A nanobody against the strands and loops of outer membrane porin L

The surface covered by this nanobody was a row of strands and adjoining loops on outer membrane porin L of Escherichia coli. It presented a cluster of glutamates, several arginines and lysines, and aromatic side chains among them. Every structure and binding effect described here was predicted by computation, not measured.

Target sequence: MSGELDNNDTYEIGTYWNFKITDKFSYTFEPHYFMRVNDFNSSNGKDHHWEITNTFRYRINEHWLPYFELRWLDRNVEPYHREQNQIRIGTKYFF

Starting nanobody: QVQLQESGGGLVQAGDSLRLSCAASGRTFRIFAIGWFRQAPGKEREFVAGIESSDGSTHYADFVKGRFTISRDNVKNTVYLQMNSLKPEDTAVYYCAAENFGSGYFRPAEFEYWGQGTQVTVSS

This is the structural model for those sequences.
């Protein structure tokens, strides 16, 4: 687990767990939490943001590695709360 | 981004030991594996040893034959390669590299971030 300070007043804490389901198929669970750094003492404590990313990878062969990401975002910036789901499909190619 | 710095190389005699270090810095939270690779003059870069971040699993090239040991210090964010019983054919530049996608393979093409390398020279 590691924490990194992003620029522009946001602190990020994140980690991941990687699960090798088979020799070719893996899943990563990757939660991240964001909070506004400059508002620690002046915020009502509600300005925060969760991102949870689920990544599924299938290694077809030595060249092709398609992946599928599902990300849930939960943004709480007073007075607003927004949830959002994102899907990303892609591949890596290795020469 | 991720920065990798190797250290610990040098000139030694056959049969000697060396310990190489790889210090990682920057945005390191999504490093899935660290690998050691080596490149001798006129040869392609080849895998030596690797360690996976998730479960600490270690992997070794066949030519290592139990002579090298890879380990990790999570507090210092540093990976070590203990090289024992060194032979002249181990002479090469040794590189530390980070795999940041979860590819599962230990080939040079799978690794995005690379250190500058440290020279190991083993005289007979």

Residues were numbered sequentially along each chain, not by an antibody scheme. The nanobody's first binding loop, CDR1, extended from the glutamates to target Tyr16, CDR2 reached target Lys20, and CDR3 lay around target Arg57 and Arg59. Each candidate carried two mutations in the template, meaning the best design so far. Mutated residues below are always the binder's, and the partners they touched are the target's.

The first candidate changed phenylalanine 29 to leucine and arginine 30 to proline in CDR1. The ring had rested on Glu4 and His32, while the arginine formed a salt bridge with Glu30 near Arg57. Predicted affinity decreased, and no reliable binding arrangement emerged. Lost aromatic surface, lost charge or proline's backbone constraint could each have contributed.

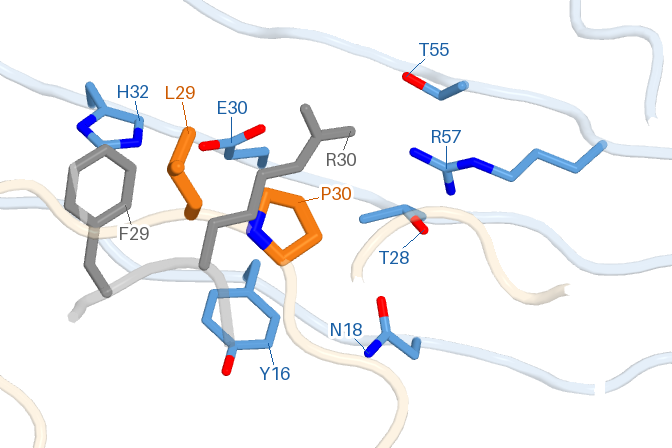
Phenylalanine 29 to leucine and arginine 30 to proline near target Glu30 and His32, with old side chains gray, new ones orange and target residues blue. Throughout, dashed lines are the polar contacts of just the one model drawn; the text follows the consensus of the predictions, so the two can differ.

Next came isoleucine 31 to phenylalanine and glycine 102 to leucine. The isoleucine's backbone had hydrogen-bonded to Tyr16, and the glycine, in CDR3, grazed Ser26 and Arg57. The modelled interaction became much weaker and its geometry uncertain, perhaps because one or both sites lacked room for added bulk.

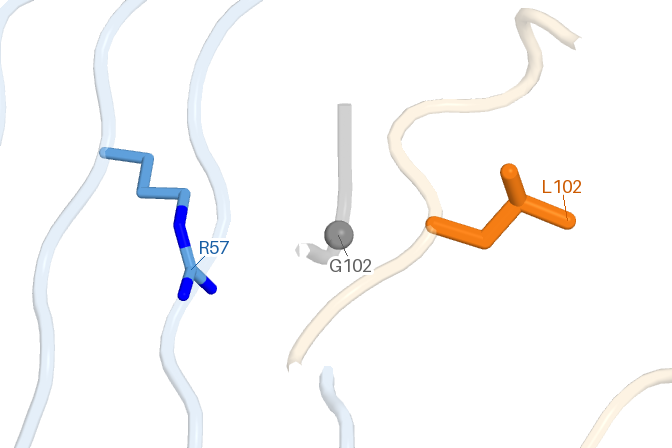
Glycine 102 to leucine beside target Arg57.

In CDR3, serine 103 to tryptophan accompanied tyrosine 105 to tryptophan. The serine's backbone had bonded to Arg59, and the tyrosine lay against Arg59 and Glu62. This candidate was inferior by the score and could not be placed reliably. Two large indole rings may have crowded the loop.

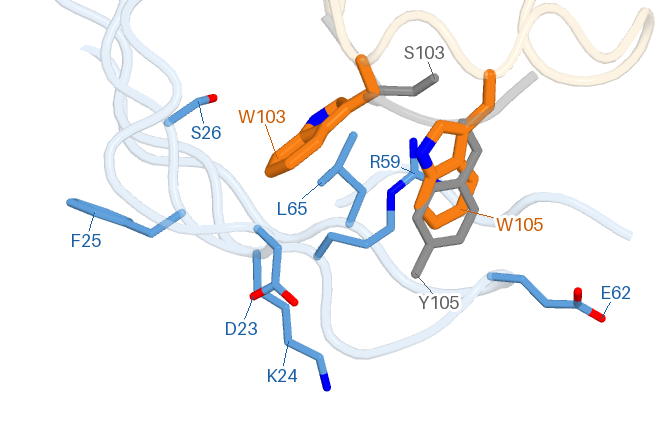
Serine 103 and tyrosine 105, each changed to tryptophan, near target Arg59 and Glu62.

Phenylalanine 32 to tyrosine and glutamate 52 to glycine altered a ring seated on target Tyr16, Asn18 and Thr28 and an acid paired with Lys20. The mutations were predicted to impair binding, with the orientation left unresolved. Removing the salt bridge was a plausible cost, though inseparable from adding the hydroxyl.

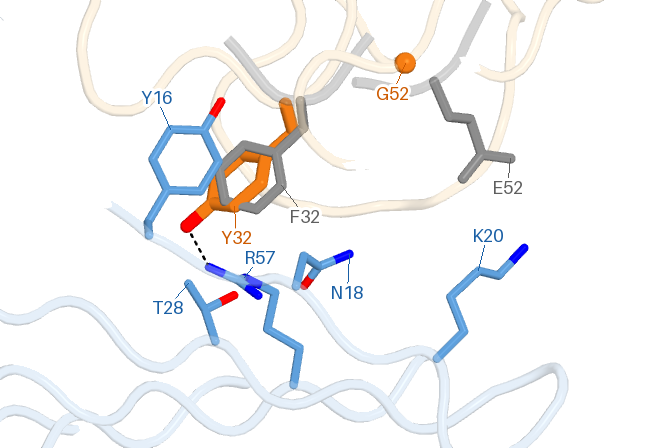
Phenylalanine 32 to tyrosine and glutamate 52 to glycine near target Tyr16 and Lys20.

The following candidate changed threonine 28 to leucine, where there had been no steady contact, and glutamate 110 to aspartate, where the acid paired with Arg59 and touched Phe94. Predicted affinity fell. The new contacts were uncertain, but the shorter aspartate may have reached those partners less easily.

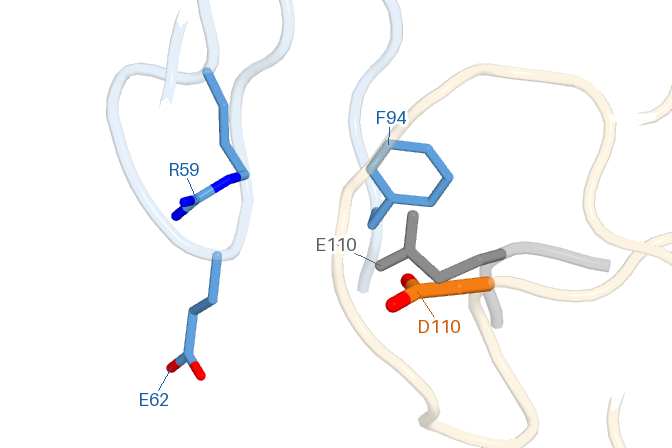
Glutamate 110 to aspartate near target Arg59 and Phe94.

Phenylalanine 32 to arginine was combined with phenylalanine 101 to serine. The first ring had adjoined Tyr16; the second lay among Arg57, Leu65, Tyr67 and Lys92, its backbone bonded to Arg57. The pair was predicted to destabilize the complex greatly, leaving no dependable fit. Polar replacements probably could not reproduce the rings' nonpolar packing.

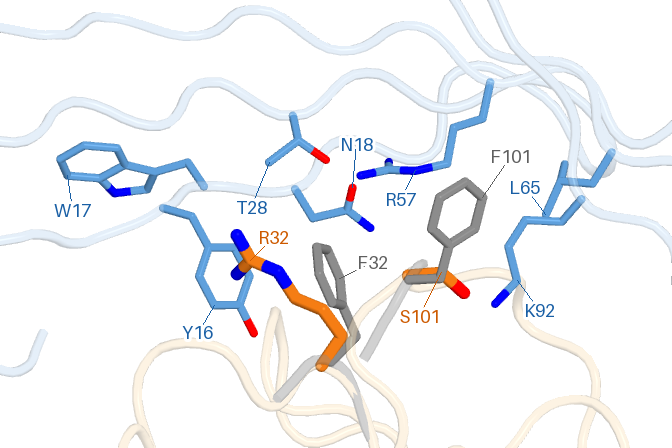
Phenylalanine 32 to arginine and phenylalanine 101 to serine, overlaid on the template's pose near target Tyr16 and Leu65.

Arginine 27 to lysine and isoleucine 31 to glycine concerned salt bridges to Glu4 and Glu12 and the backbone bond to Tyr16, respectively. By the score the candidate was far inferior, and its position was unsettled. Lysine preserved the charge, whereas glycine may have loosened the backbone that made the bond.

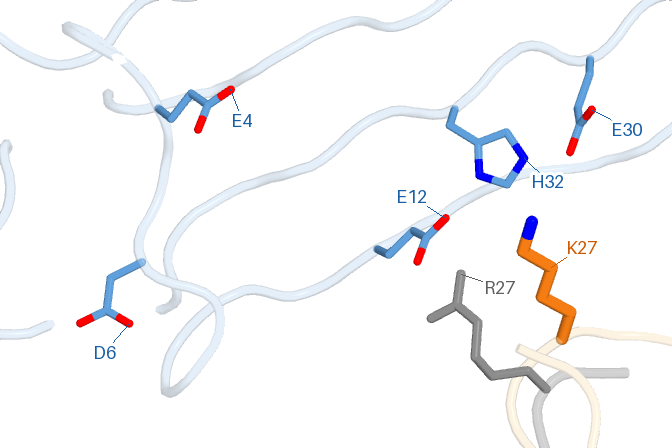
Arginine 27 to lysine near target Glu4 and Glu12.

Phenylalanine 32 to leucine replaced the ring by Tyr16 and Asn18, while tyrosine 105 to phenylalanine modified the one against Arg59 and Glu62. Predicted affinity dropped sharply, without a trustworthy arrangement. Leucine may have been a poor substitute for a flat ring, although the missing hydroxyl could also have mattered.

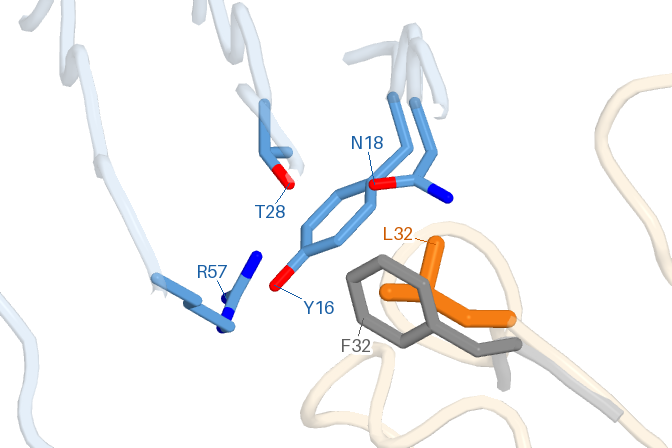
Phenylalanine 32 to leucine near target Tyr16, Asn18 and Thr28.

Serine 53 to tryptophan enlarged a CDR2 residue that only brushed Tyr16, and phenylalanine 101 to tryptophan enlarged the ring against Leu65 and Tyr67. The modelled interaction weakened and the interface became ill defined. At least one site apparently accommodated an indole poorly.

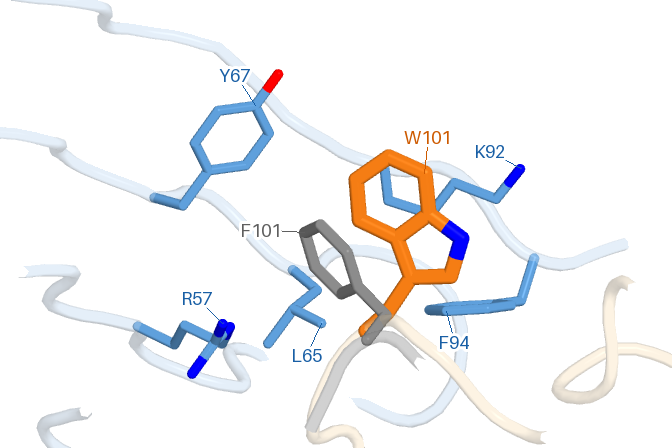
Phenylalanine 101 to tryptophan among target Arg57, Leu65, Tyr67 and Lys92.

Serine 53 to tryptophan, at the edge of Tyr16, was then paired with asparagine 100 to aspartate, at a position without a steady partner. This candidate was superior by the score and became the template. Trp53 still only brushed Tyr16, and Asp100 gained no partner. Binder Arg30 stopped packing against target Glu30 but also left the vicinity of target Arg57, possibly easing repulsion. The contacts offered no clearer explanation, but tolerance of Trp53 implicated Trp101 in the preceding result.

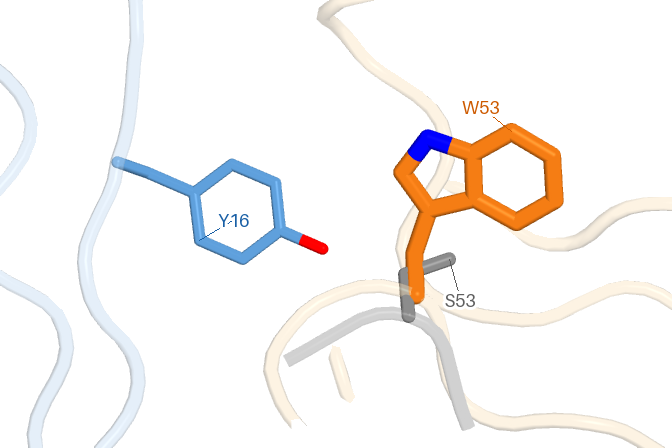
Serine 53 to tryptophan beside target Tyr16.

Serine 103 to threonine and alanine 109 to proline followed. In this template the serine only skimmed Arg59, Leu65 and Phe94, and the alanine scarcely reached Phe94. The mutations were predicted to stabilize the complex, and both were carried forward. Thr103 made a backbone hydrogen bond to Arg59 and pressed against Leu65 and Phe94, while Pro109 settled on Phe94. Modest added nonpolar surface and a stiffer loop may have outweighed the packing lost between binder Arg107 and target Glu62.

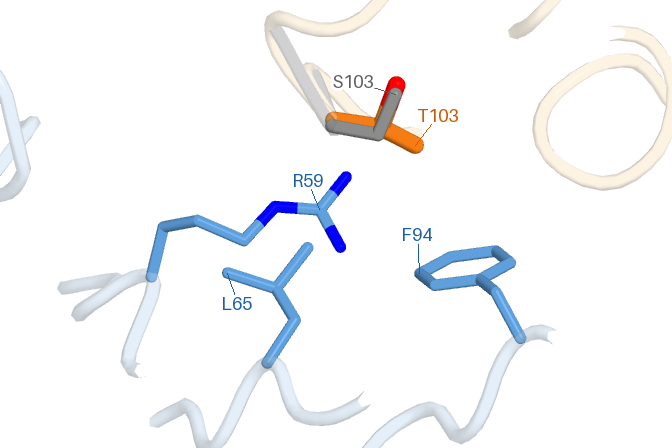
Serine 103 to threonine near target Arg59, Leu65 and Phe94.

Phenylalanine 32 to methionine came with arginine 107 to asparagine. The ring had covered target Tyr16, Asn18 and Thr28; the arginine, though near the like charge of Arg59, bonded to the backbones of Glu62 and Phe95. Predicted affinity decreased. Met32 no longer reached target Thr28, Asn107 held no steady contact, and binder Thr103 parted from target Phe94. These losses seemingly exceeded any relief from repulsion.

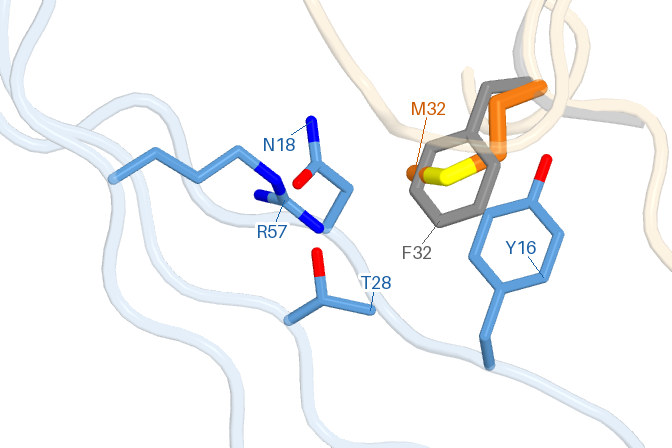
Phenylalanine 32 to methionine near target Tyr16, Asn18 and Thr28.

Isoleucine 31 to tyrosine and glycine 102 to leucine revisited the backbone bond to Tyr16 and the light contact with Ser26 and Arg57. They were predicted to impair binding severely, and no clear placement resulted. Leu102 was a likely cause, being shared with the second candidate, but both also put a ring at position 31.

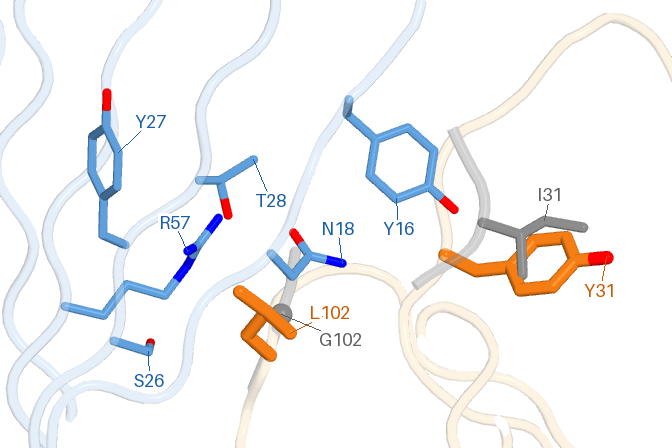
Isoleucine 31 to tyrosine and glycine 102 to leucine near target Tyr16, Ser26 and Arg57.

Another candidate changed phenylalanine 101 to tyrosine, against Leu65 and Tyr67, and proline 109 to isoleucine, against Phe94. It was markedly inferior by the score, with no dependable contacts to inspect. Burying a hydroxyl or releasing proline's restraint on the loop might have been responsible.

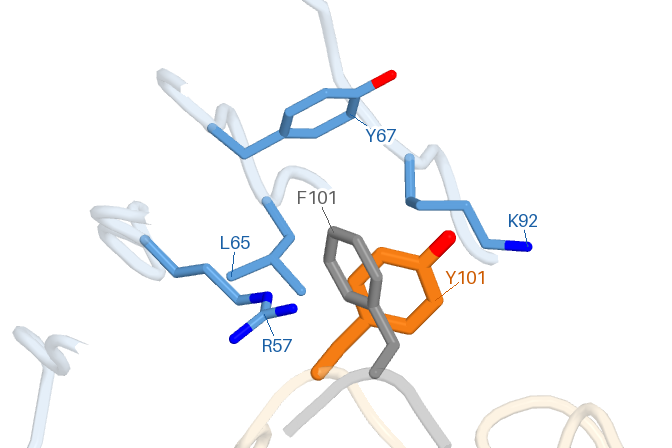
Phenylalanine 101 to tyrosine among target Arg57, Leu65, Tyr67 and Lys92.

Phenylalanine 32 to alanine and phenylalanine 101 to tryptophan removed the ring beside Tyr16 and expanded the one beside Leu65. A large decrease in predicted affinity followed, and the binding mode was indeterminate. This agreed with both sites preferring phenylalanine's size and shape.

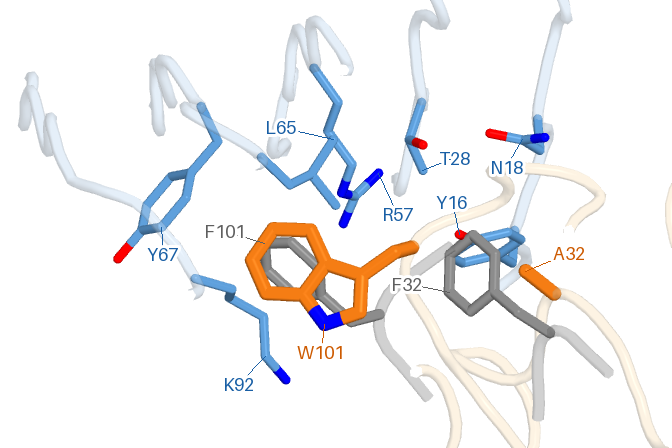
Phenylalanine 32 to alanine and phenylalanine 101 to tryptophan near target Tyr16 and Leu65.

Arginine 27 to lysine returned alongside isoleucine 34 to threonine. The arginine now paired only with Glu12, and the isoleucine had no steady target contact. The modelled interaction grew stronger, making this the template. Lys27 kept the salt bridge and added packing and a backbone hydrogen bond to Glu4. Binder Arg30 switched its salt bridge from target Glu30 to Glu12 and came to rest on target His32. Either mutation could have reseated CDR1, and the result suggested that Gly31 had been the liability in the earlier lysine candidate.

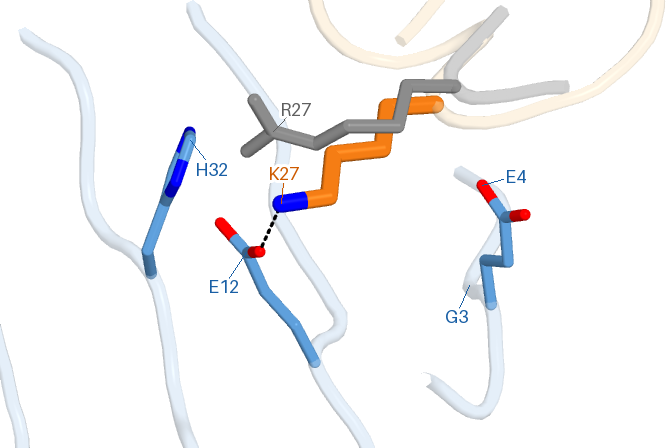
Arginine 27 to lysine near target Glu4, Glu12 and His32.

Serine 54 to asparagine and tyrosine 105 to leucine changed one residue lying on Tyr16 and another on Arg59 and Glu62. Predicted affinity was essentially unchanged, so the template stayed. Both replacements kept those contacts, and Asn54 also touched Asn18 and hydrogen-bonded to its backbone. The new bond may merely have repaid the cost of displacing water, or the two mutations may have offset each other.

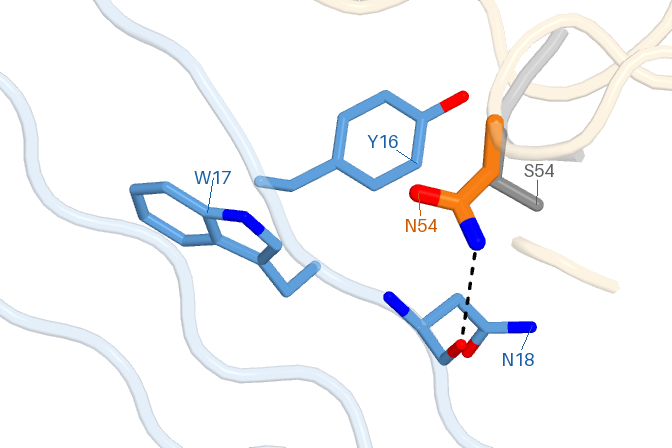
Serine 54 to asparagine near target Tyr16 and Asn18.

Phenylalanine 101 to leucine and glycine 102 to phenylalanine shifted a ring from the site by Leu65 and Tyr67 to a position grazing Ser26 and Arg57. This was predicted to destabilize the complex substantially, and no convincing arrangement remained. Every candidate that enlarged Gly102 had fared badly, suggesting tight space or a backbone shape suited to glycine, although none changed it alone.

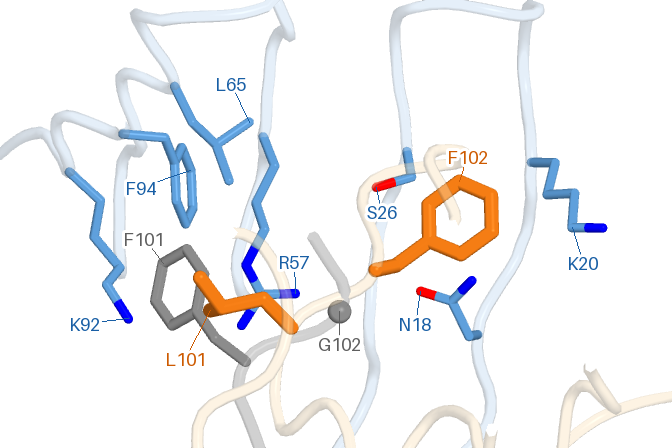
Phenylalanine 101 to leucine and glycine 102 to phenylalanine near target Ser26, Arg57 and Leu65.

Glycine 26 to phenylalanine was joined by threonine 28 to arginine. The glycine had lightly touched Glu4, and the threonine now hydrogen-bonded to Ser2. The candidate was inferior by the score. Phe26 found no steady partner, and Arg28 paired with target Glu12 while binder Lys27 lost that bridge. Binder Phe29 left target Glu12 and Gly14, although binder Arg30 gained contact with target Tyr16 and Glu30. The added arginine probably competed for an acid already engaged.

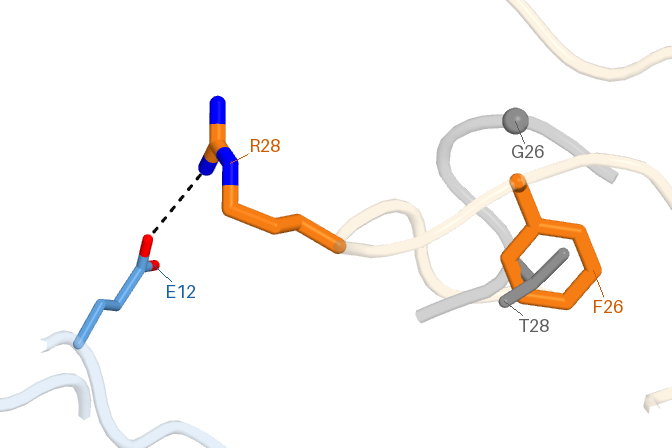
Glycine 26 to phenylalanine and threonine 28 to arginine near target Glu12, with the template overlaid on the new pose.

The best design combined arginine 27 to lysine, isoleucine 34 to threonine, serine 53 to tryptophan, asparagine 100 to aspartate, serine 103 to threonine and alanine 109 to proline. It was far superior to the start by the score, and its interface was predicted with confidence.

Final nanobody: QVQLQESGGGLVQAGDSLRLSCAASGKTFRIFATGWFRQAPGKEREFVAGIEWSDGSTHYADFVKGRFTISRDNVKNTVYLQMNSLKPEDTAVYYCAAEDFGTGYFRPPEFEYWGQGTQVTVSS

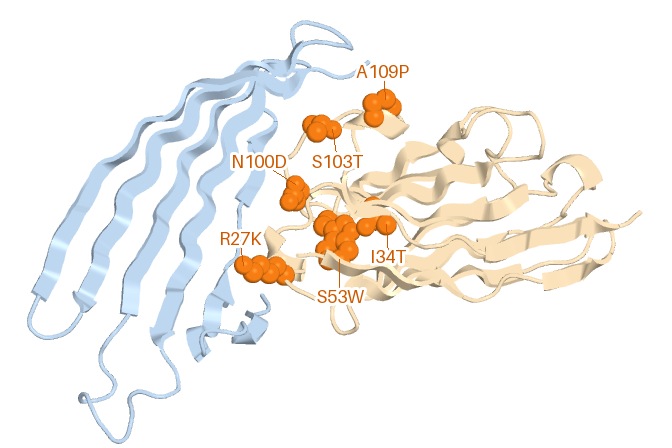
The whole final complex, with the target pale blue, the binder pale orange and side chains differing from the start as orange spheres.

The predictions favored a binder anchored by phenylalanines: Phe29 near target Gly14 and His32, Phe32 on target Tyr16, Asn18 and Thr28, and Phe101 among target Arg57, Leu65, Tyr67 and Lys92. Complementary charges surrounded them, with binder Lys27 and Arg30 facing target Glu12, binder Glu52 facing target Lys20, and binder Glu110 facing target Arg59. In CDR3, compact Thr103 and Pro109 suited target Leu65 and Phe94, Arg107 reached the target backbone, and position 105 appeared to accept leucine as well as tyrosine.

The predictions disfavored replacing the binder's anchoring rings or Ile31, enlarging Gly102, crowding CDR3 with tryptophans, trimming the paired acids, or adding a competing charge at position 28. Because mutations came in pairs, these preferences remained inferences, but together they pointed to keeping the aromatic anchors and adjusting the loops around them.